# Side-chain replacements in a minibinder against a DUF7803 protein

The target is a DUF7803 domain-containing protein from flowering plants (Magnoliopsida), and the sequence used may represent a single domain. Its binding site spans several helices and loops, mixing hydrophobic and charged side chains.

Target sequence: MDVDSQPTMEETILVGDDLMMGPPSPVIPQEIASHVLEGVELCDGILRNLFLCLQINDIEPFCQDELALYRQCAEKRDKELRQRLQDSERKLGLSMPFDQAKERASQLESEVTSLERRLILASGIEGIEGFRQRWSLHGRLTDTKKRLESLKLGMEKRKEDEPSKTSTRKSGFFW

The binder has 77 residues and faces the site with two helices.

Starting binder sequence: EEEEEEEEGEESEEERRRRRLRRRLRFLQFLRDDIFSIYQYLEQAGRVSEEDVSDLNDLIEAALRIEERLMLRVRAQ

Predicted structure:
């Protein structure tokens, strides 16, 4: 009760903490971008409305409705993009020439290793820039691992039993 | 109670204001990152028009103006 009589500016405005609650937007590989992005609501109009509100209402006042609308739109957008990314990688693992799928998996594994090293290096950077880099790198690492997992699932589904192992067995069978 | 570690007299009003400023600047920087992500998506999808480029540039300029105003308010006080 007495708290609401003398709120500080920090206690009155919660905008920044609410906006930074989710992972960064996913990075879309160029070779599947047209497929992944087709028909997705990108939230650009809602973001524009939020910035117009922030310009008029000096950073202190309440653009809470505009923030909530953008947050909801961006969360839905990014969830859809991530699902499409994983679906596309699984389909590539299933349909791509096997040697090319193995090369893609190796490239993704190398990218995971590179991101892990960069994340370790970023742990030594202090302040808001260090936080921003770790947040971005962690999101990319998580997304890249999921893409690799999905690719491998597609590859496993196509590599079911083949008669080639039977021919090796026929060799041993003569004995 | 004596366990008011968060806001008991150890933090001046000036320190609270600086912490609020840093949180607002961080918020603006993350919001600007979203502008660049959306622009990248539009470009990758082949859906970038001259109007879209102009609108995104206006948004970037607006974000920079808001950040500048906040920095000036802190210095003025």

All structures and binding outcomes described here are computed rather than measured. Each round applies replacements to the reference, the best design so far, and they are carried forward only if predicted binding improves.

## Round 1

The D55→E + I66→T + R73→N variant is predicted to bind the target about as well as the reference, which remains the starting design. All three replacements lie in binder helix 2. E55 loses the salt bridge to target R48, T66 rests against target D58 instead of L54, and position 73 stays peripheral. A new hydrogen bond from binder R24 to the backbone of target I59 may offset the lost bridge.

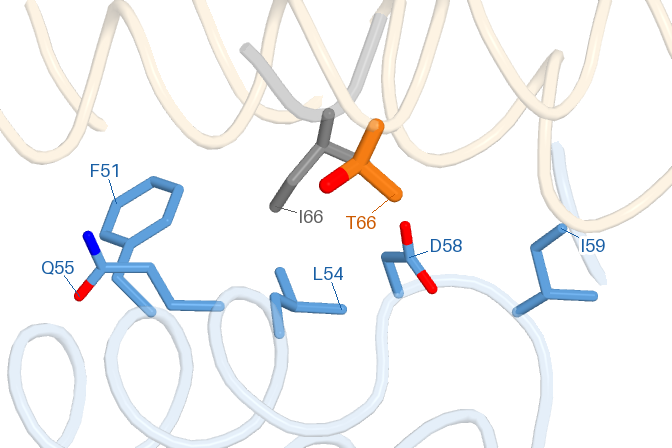
I66→T, with the old side chain in gray, the new one in orange, and target residues including L54 and D58 in blue. The close-ups each come from a single predicted structure, whose polar contacts are dashed; the text counts only contacts that most of the models share.

## Round 2

The binder is modified through I35→A + Y41→F + R73→D, and its predicted affinity holds steady. In helix 1, the small A35 only grazes target F51. Lacking a hydroxyl, F41 loses the hydrogen bond to the backbone of target P26 but stays among target I28, L37, L42 and L81, suggesting that the bond is dispensable. Position 73 has little contact to lose.

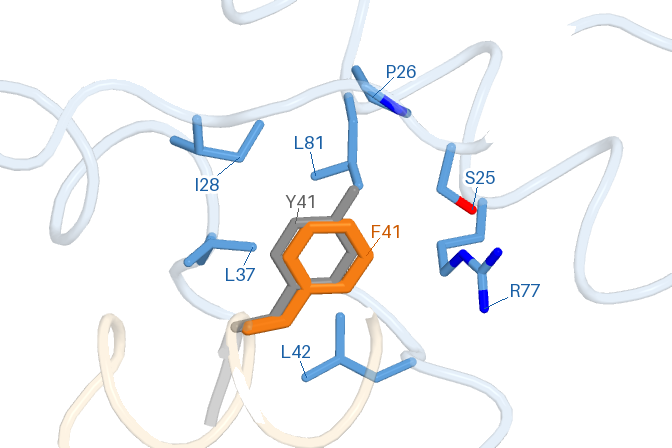
Y41→F among target P26, I28, L37, L42 and L81.

## Round 3

If R19→M + R47→F + L59→E goes ahead, the reference is expected to be the better binder by far. In the reference, L59 lies against target R48 and F51, loop residue R47 skims the target, and R19 makes no lasting contact. The variant cannot be placed reliably on the target, so its contacts cannot explain the drop.

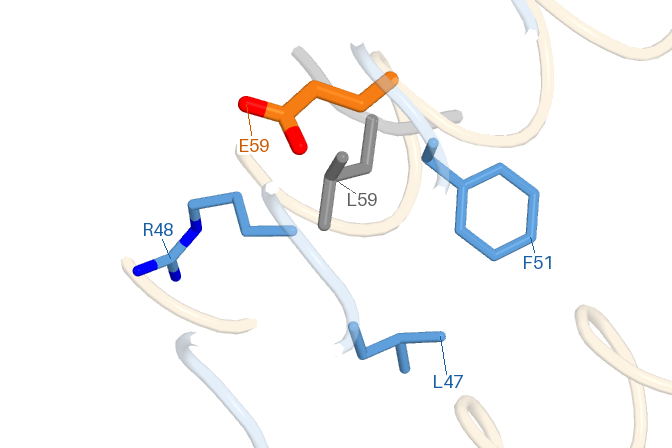
L59→E beside target L47, R48 and F51.

## Round 4

The L25→D + R26→H + Y41→F variant is predicted to bind less avidly than the reference. D25 loses a light contact with target I128, while H26 moves from target F131 to I128. Because Y41→F is tolerated in round 2, the other two replacements are the likelier cause, perhaps because aspartate is a poor neighbor for this hydrophobic patch.

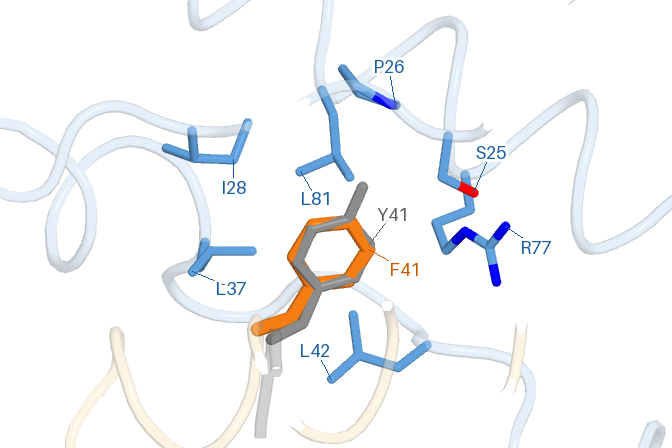
Y41→F with target S25, P26, I28, L37, L42 and L81.

## Round 5

With R24→G + D33→S + Q44→N, the binder's predicted affinity falls. S33 cannot keep the salt bridge to target R132. N44, one methylene shorter than glutamine, loses the hydrogen bonds to target Q30 and the I28 backbone, and the binder shifts on the site. Either loss could matter, as could the tendency of glycine to loosen a helix.

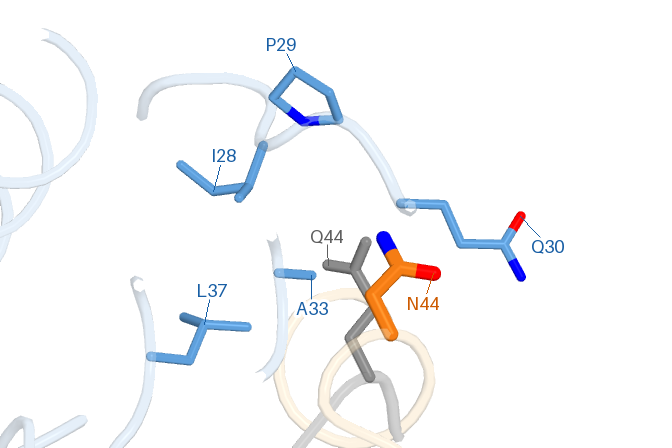
Q44→N near target I28, Q30 and A33.

## Round 6

If R23→I + F27→Y + I38→M is applied, the reference is expected to be matched as a binder. I23 and Y27 both reach target V15, Y27 adds target L19 and M21, and M38 adds target C43. Meanwhile, binder R26 and L31 part from target F131 and L47, respectively, so gains and losses may cancel.

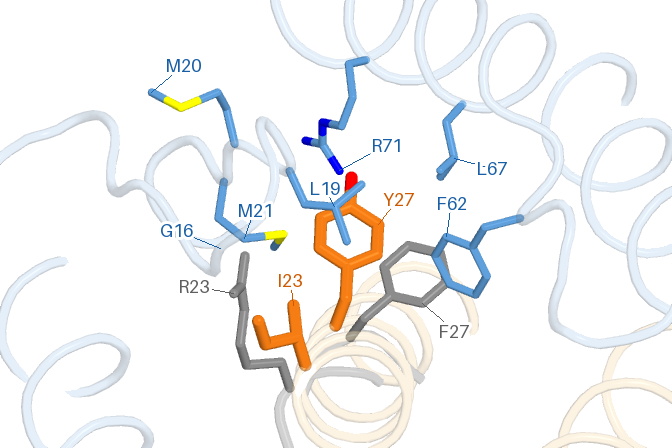
F27→Y and R23→I with target L19, M21 and L67.

## Round 7

The R19→Q + I38→L + L59→M variant is expected to bind about as well as the reference. L38 retains target D44 and L47 as neighbors, M59 retains target R48 and F51, and position 19 stays off the interface. Exchanging similar hydrophobic side chains appears to preserve the fit without improving it.

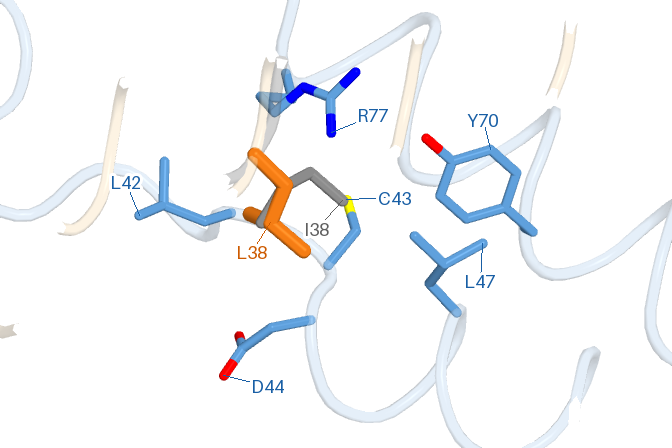
I38→L against target L42, D44 and L47.

## Round 8

The binder receives R20→A + I66→L, and its computed affinity is essentially unchanged. A20 gives up contact with target E10, and L66 turns from target L54 toward F51 and I59. Neither original contact appears essential.

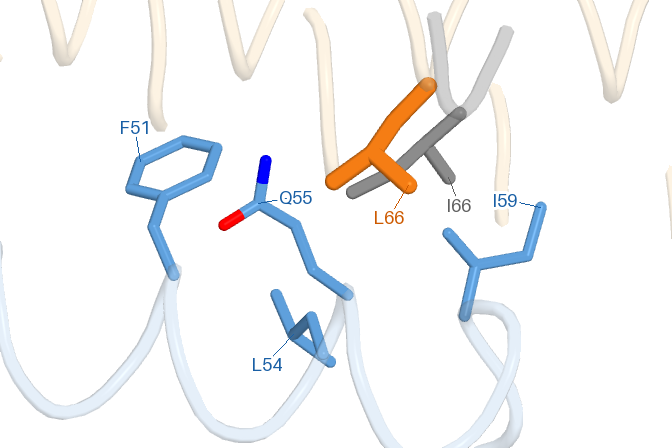
I66→L among target F51, L54, Q55 and I59.

## Round 9

If R16→E + L31→H + I38→H goes ahead, the reference is predicted to remain the better binder. Binder L31 nestles among target L47, L50, F51 and Y70, whereas H31 leaves this cluster, and binder D34 loses its hydrogen bond to target Y70. H38 gains a hydrogen bond to the target L42 backbone, and position 16 stays clear. A polar ring in place of the well-packed leucine is a plausible cause, though it is not tested alone.

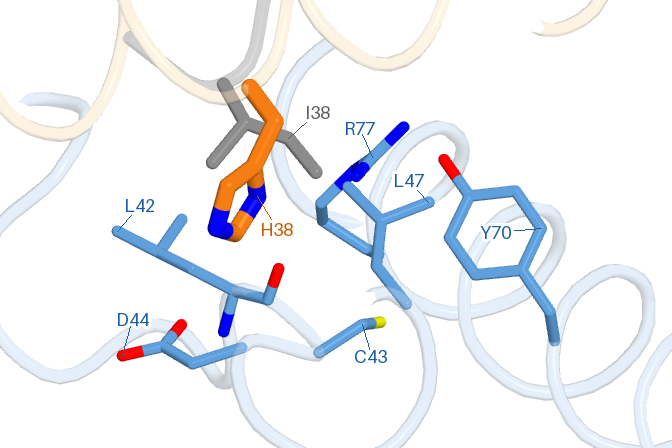
I38→H beside target L42, D44 and L47.

## Round 10

The L59→E + A63→W + L70→I variant is predicted to bind about as avidly as the reference. E59 and I70 disengage, and binder D55 loses its salt bridge to target R48. The large W63 ring spreads over target F51, L54 and Q55, which may compensate. L59→E, also present in round 3, therefore does not always bring a large predicted loss.

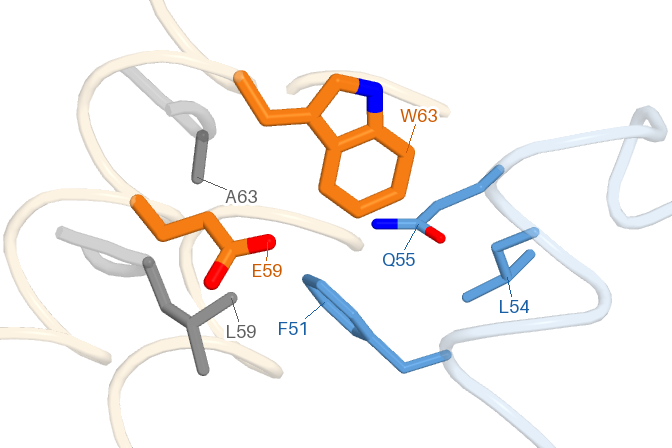
L59→E and A63→W near target F51, L54 and Q55, with the old binder superimposed on the new pose.

## Round 11

The binder is modified through F30→I + Y41→M + R69→K, and its predicted affinity rises, making this variant the reference. I30 keeps target W135 but releases M20, F131 and R132. M41 occupies the tyrosine's hydrophobic pocket without its hydrogen bond, and K69 settles against target I59. Binder R24 and R47 gain hydrogen bonds to the target backbone at I59 and V40. Replacing two rigid rings may let helix 1 seat better, but no single replacement can be credited.

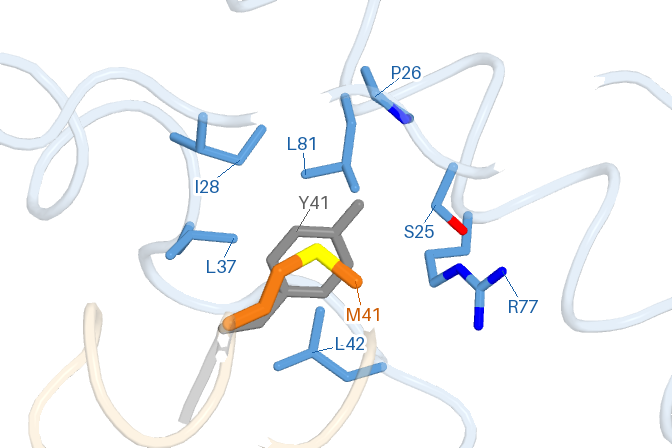
Y41→M among target I28, L37, L42 and L81.

## Round 12

If L42→R + A62→I is applied, the reference is expected to be outperformed, so both replacements are carried forward. Binder L42 lies against target L42 and the acidic D44, and arginine turns the latter contact into a salt bridge. In helix 2, I62 keeps target Q55 and extends to F51. Better charge pairing and fuller coverage of the aromatic ring may both contribute.

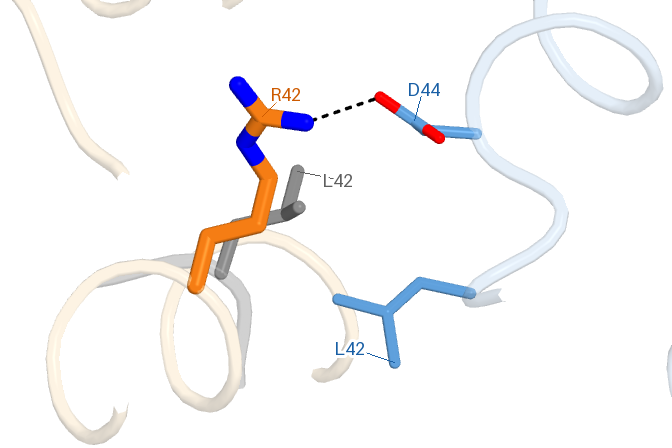
Binder L42→R beside target L42 and D44.

## Round 13

The F27→I + Q29→A + L59→N variant is predicted to bind more avidly than the reference, and takes its place. I27 exchanges target M20 for F62 and L67, and A29 fits against target R132. N59 stays on target F51 while hydrogen bonding to R48. A neutral amide may suit this boundary between charged and aromatic surface, although its contribution is not isolated.

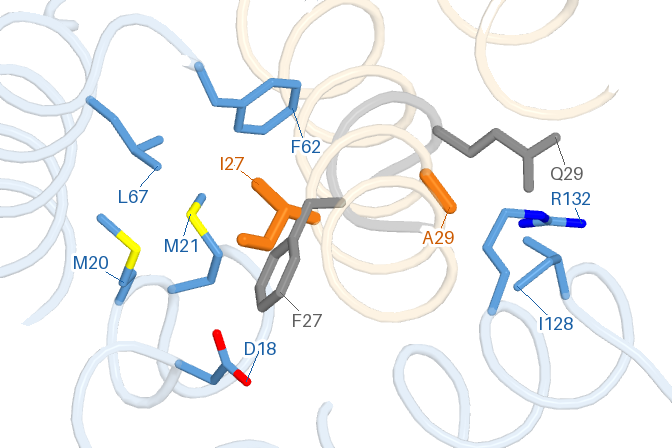
F27→I and Q29→A with target M20, F62, L67 and R132.

## Round 14

With R19→M + L21→Y + I30→W, modelled affinity holds steady and the reference is retained. Y21 contacts target I59 and hydrogen bonds to E60, W30 trades target F131 for Y70, and binder D34 gains a salt bridge to target R77. The contacts do not explain why these additions bring no benefit. M19 stays off the target, making it an unlikely cause of the drop in round 3.

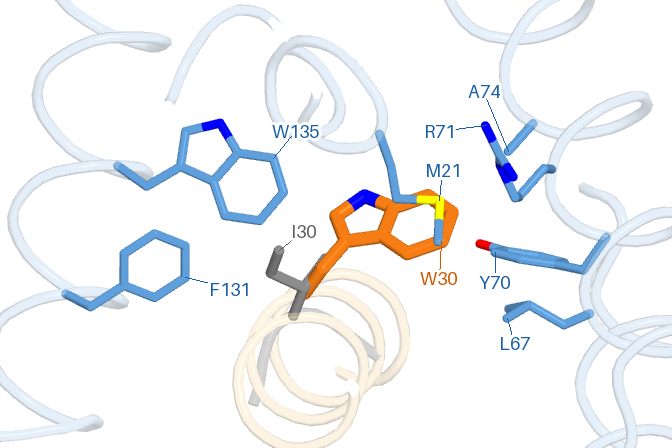
I30→W among target M21, Y70, F131 and W135.

## Round 15

If L25→I + E61→A + E67→M goes ahead, the reference is expected to be the better binder. I25 still touches target I128, and binder positions 61 and 67 have no lasting target contact before or after, so the interface offers no clear explanation. A β-branched residue in helix 1 or the loss of charge from helix 2 might affect the binder's own fold.

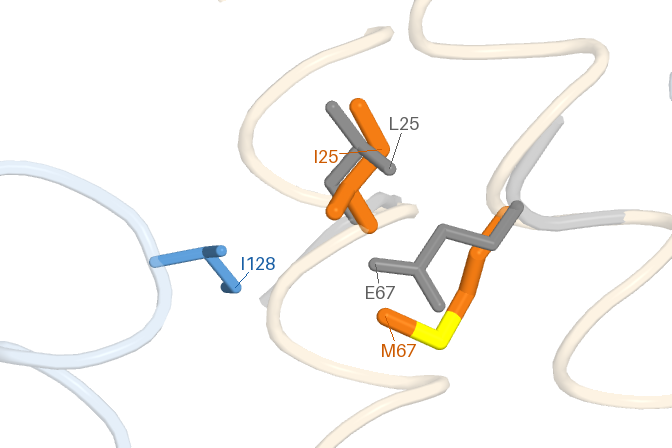
L25→I and E67→M, shown with target I128.

## Round 16

The E11→K + I35→F + K69→H variant is predicted to bind far less avidly than the reference. F35 touches target L47 as well as F51, while K11 stays away from the interface. H69 loses the salt bridge to target D58, binder R24 loses its hydrogen bond to target I59, and binder R24 and I27 both leave target F62. The bulkier F35, the missing charge or both may loosen the modelled hold on this target loop.

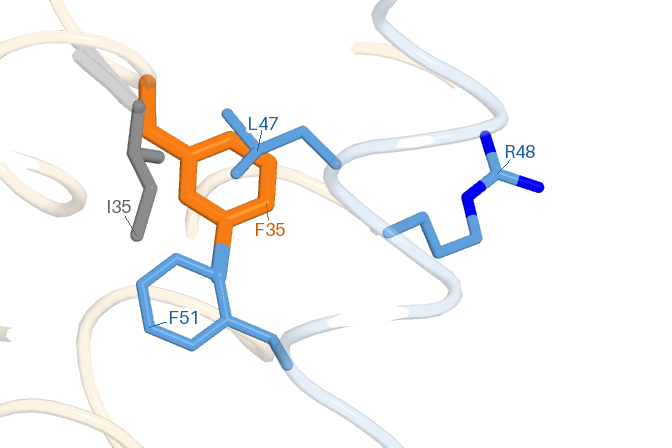
I35→F against target L47, R48 and F51.

## Final design

The best design comes from round 13 and carries the replacements of rounds 11, 12 and 13. It is predicted to bind far better than the starting design, and its interface is modelled with confidence.

Final binder sequence: EEEEEEEEGEESEEERRRRRLRRRLRILAILRDDIFSIYQMREQAGRVSEEDVSDLNDNIEIALRIEEKLMLRVRAQ

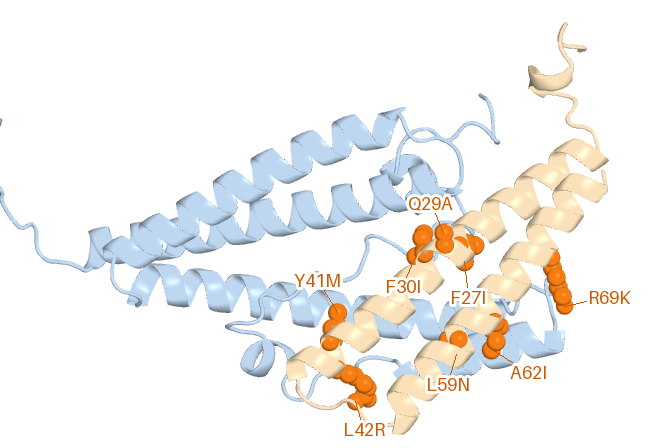
The final complex, with the target in pale blue, the binder in pale orange and side chains that differ from the start as orange spheres.

## What the target wants from a binder

The predictions favor medium-sized, nonaromatic hydrophobic side chains along binder helix 1. I27 meets target F62 and L67, I30 meets target M21, F131 and W135, L31 meets target L50, F51 and Y70, and M41 meets target L37, L42 and L81. Binder I35, N59, I62 and A63 converge on target F51 from both helices.

Around this core, they favor complementary charges: binder D33 with target R132, binder R42 with target D44, binder K69 with target D58, and binder D55 and D58 with target R48. Hydrogen bonds from binder R24, D34, Q44 and N59 complete the interface.

They disfavor combinations that put histidine at binder position 31, shorten the polar side chains at 33 and 44, replace L25, or enlarge position 35 while removing the charge at 69. The combination containing R47→F + L59→E is also best avoided. Because every round changes several residues, these preferences are inferences, and extra contacts alone do not reliably improve predicted binding.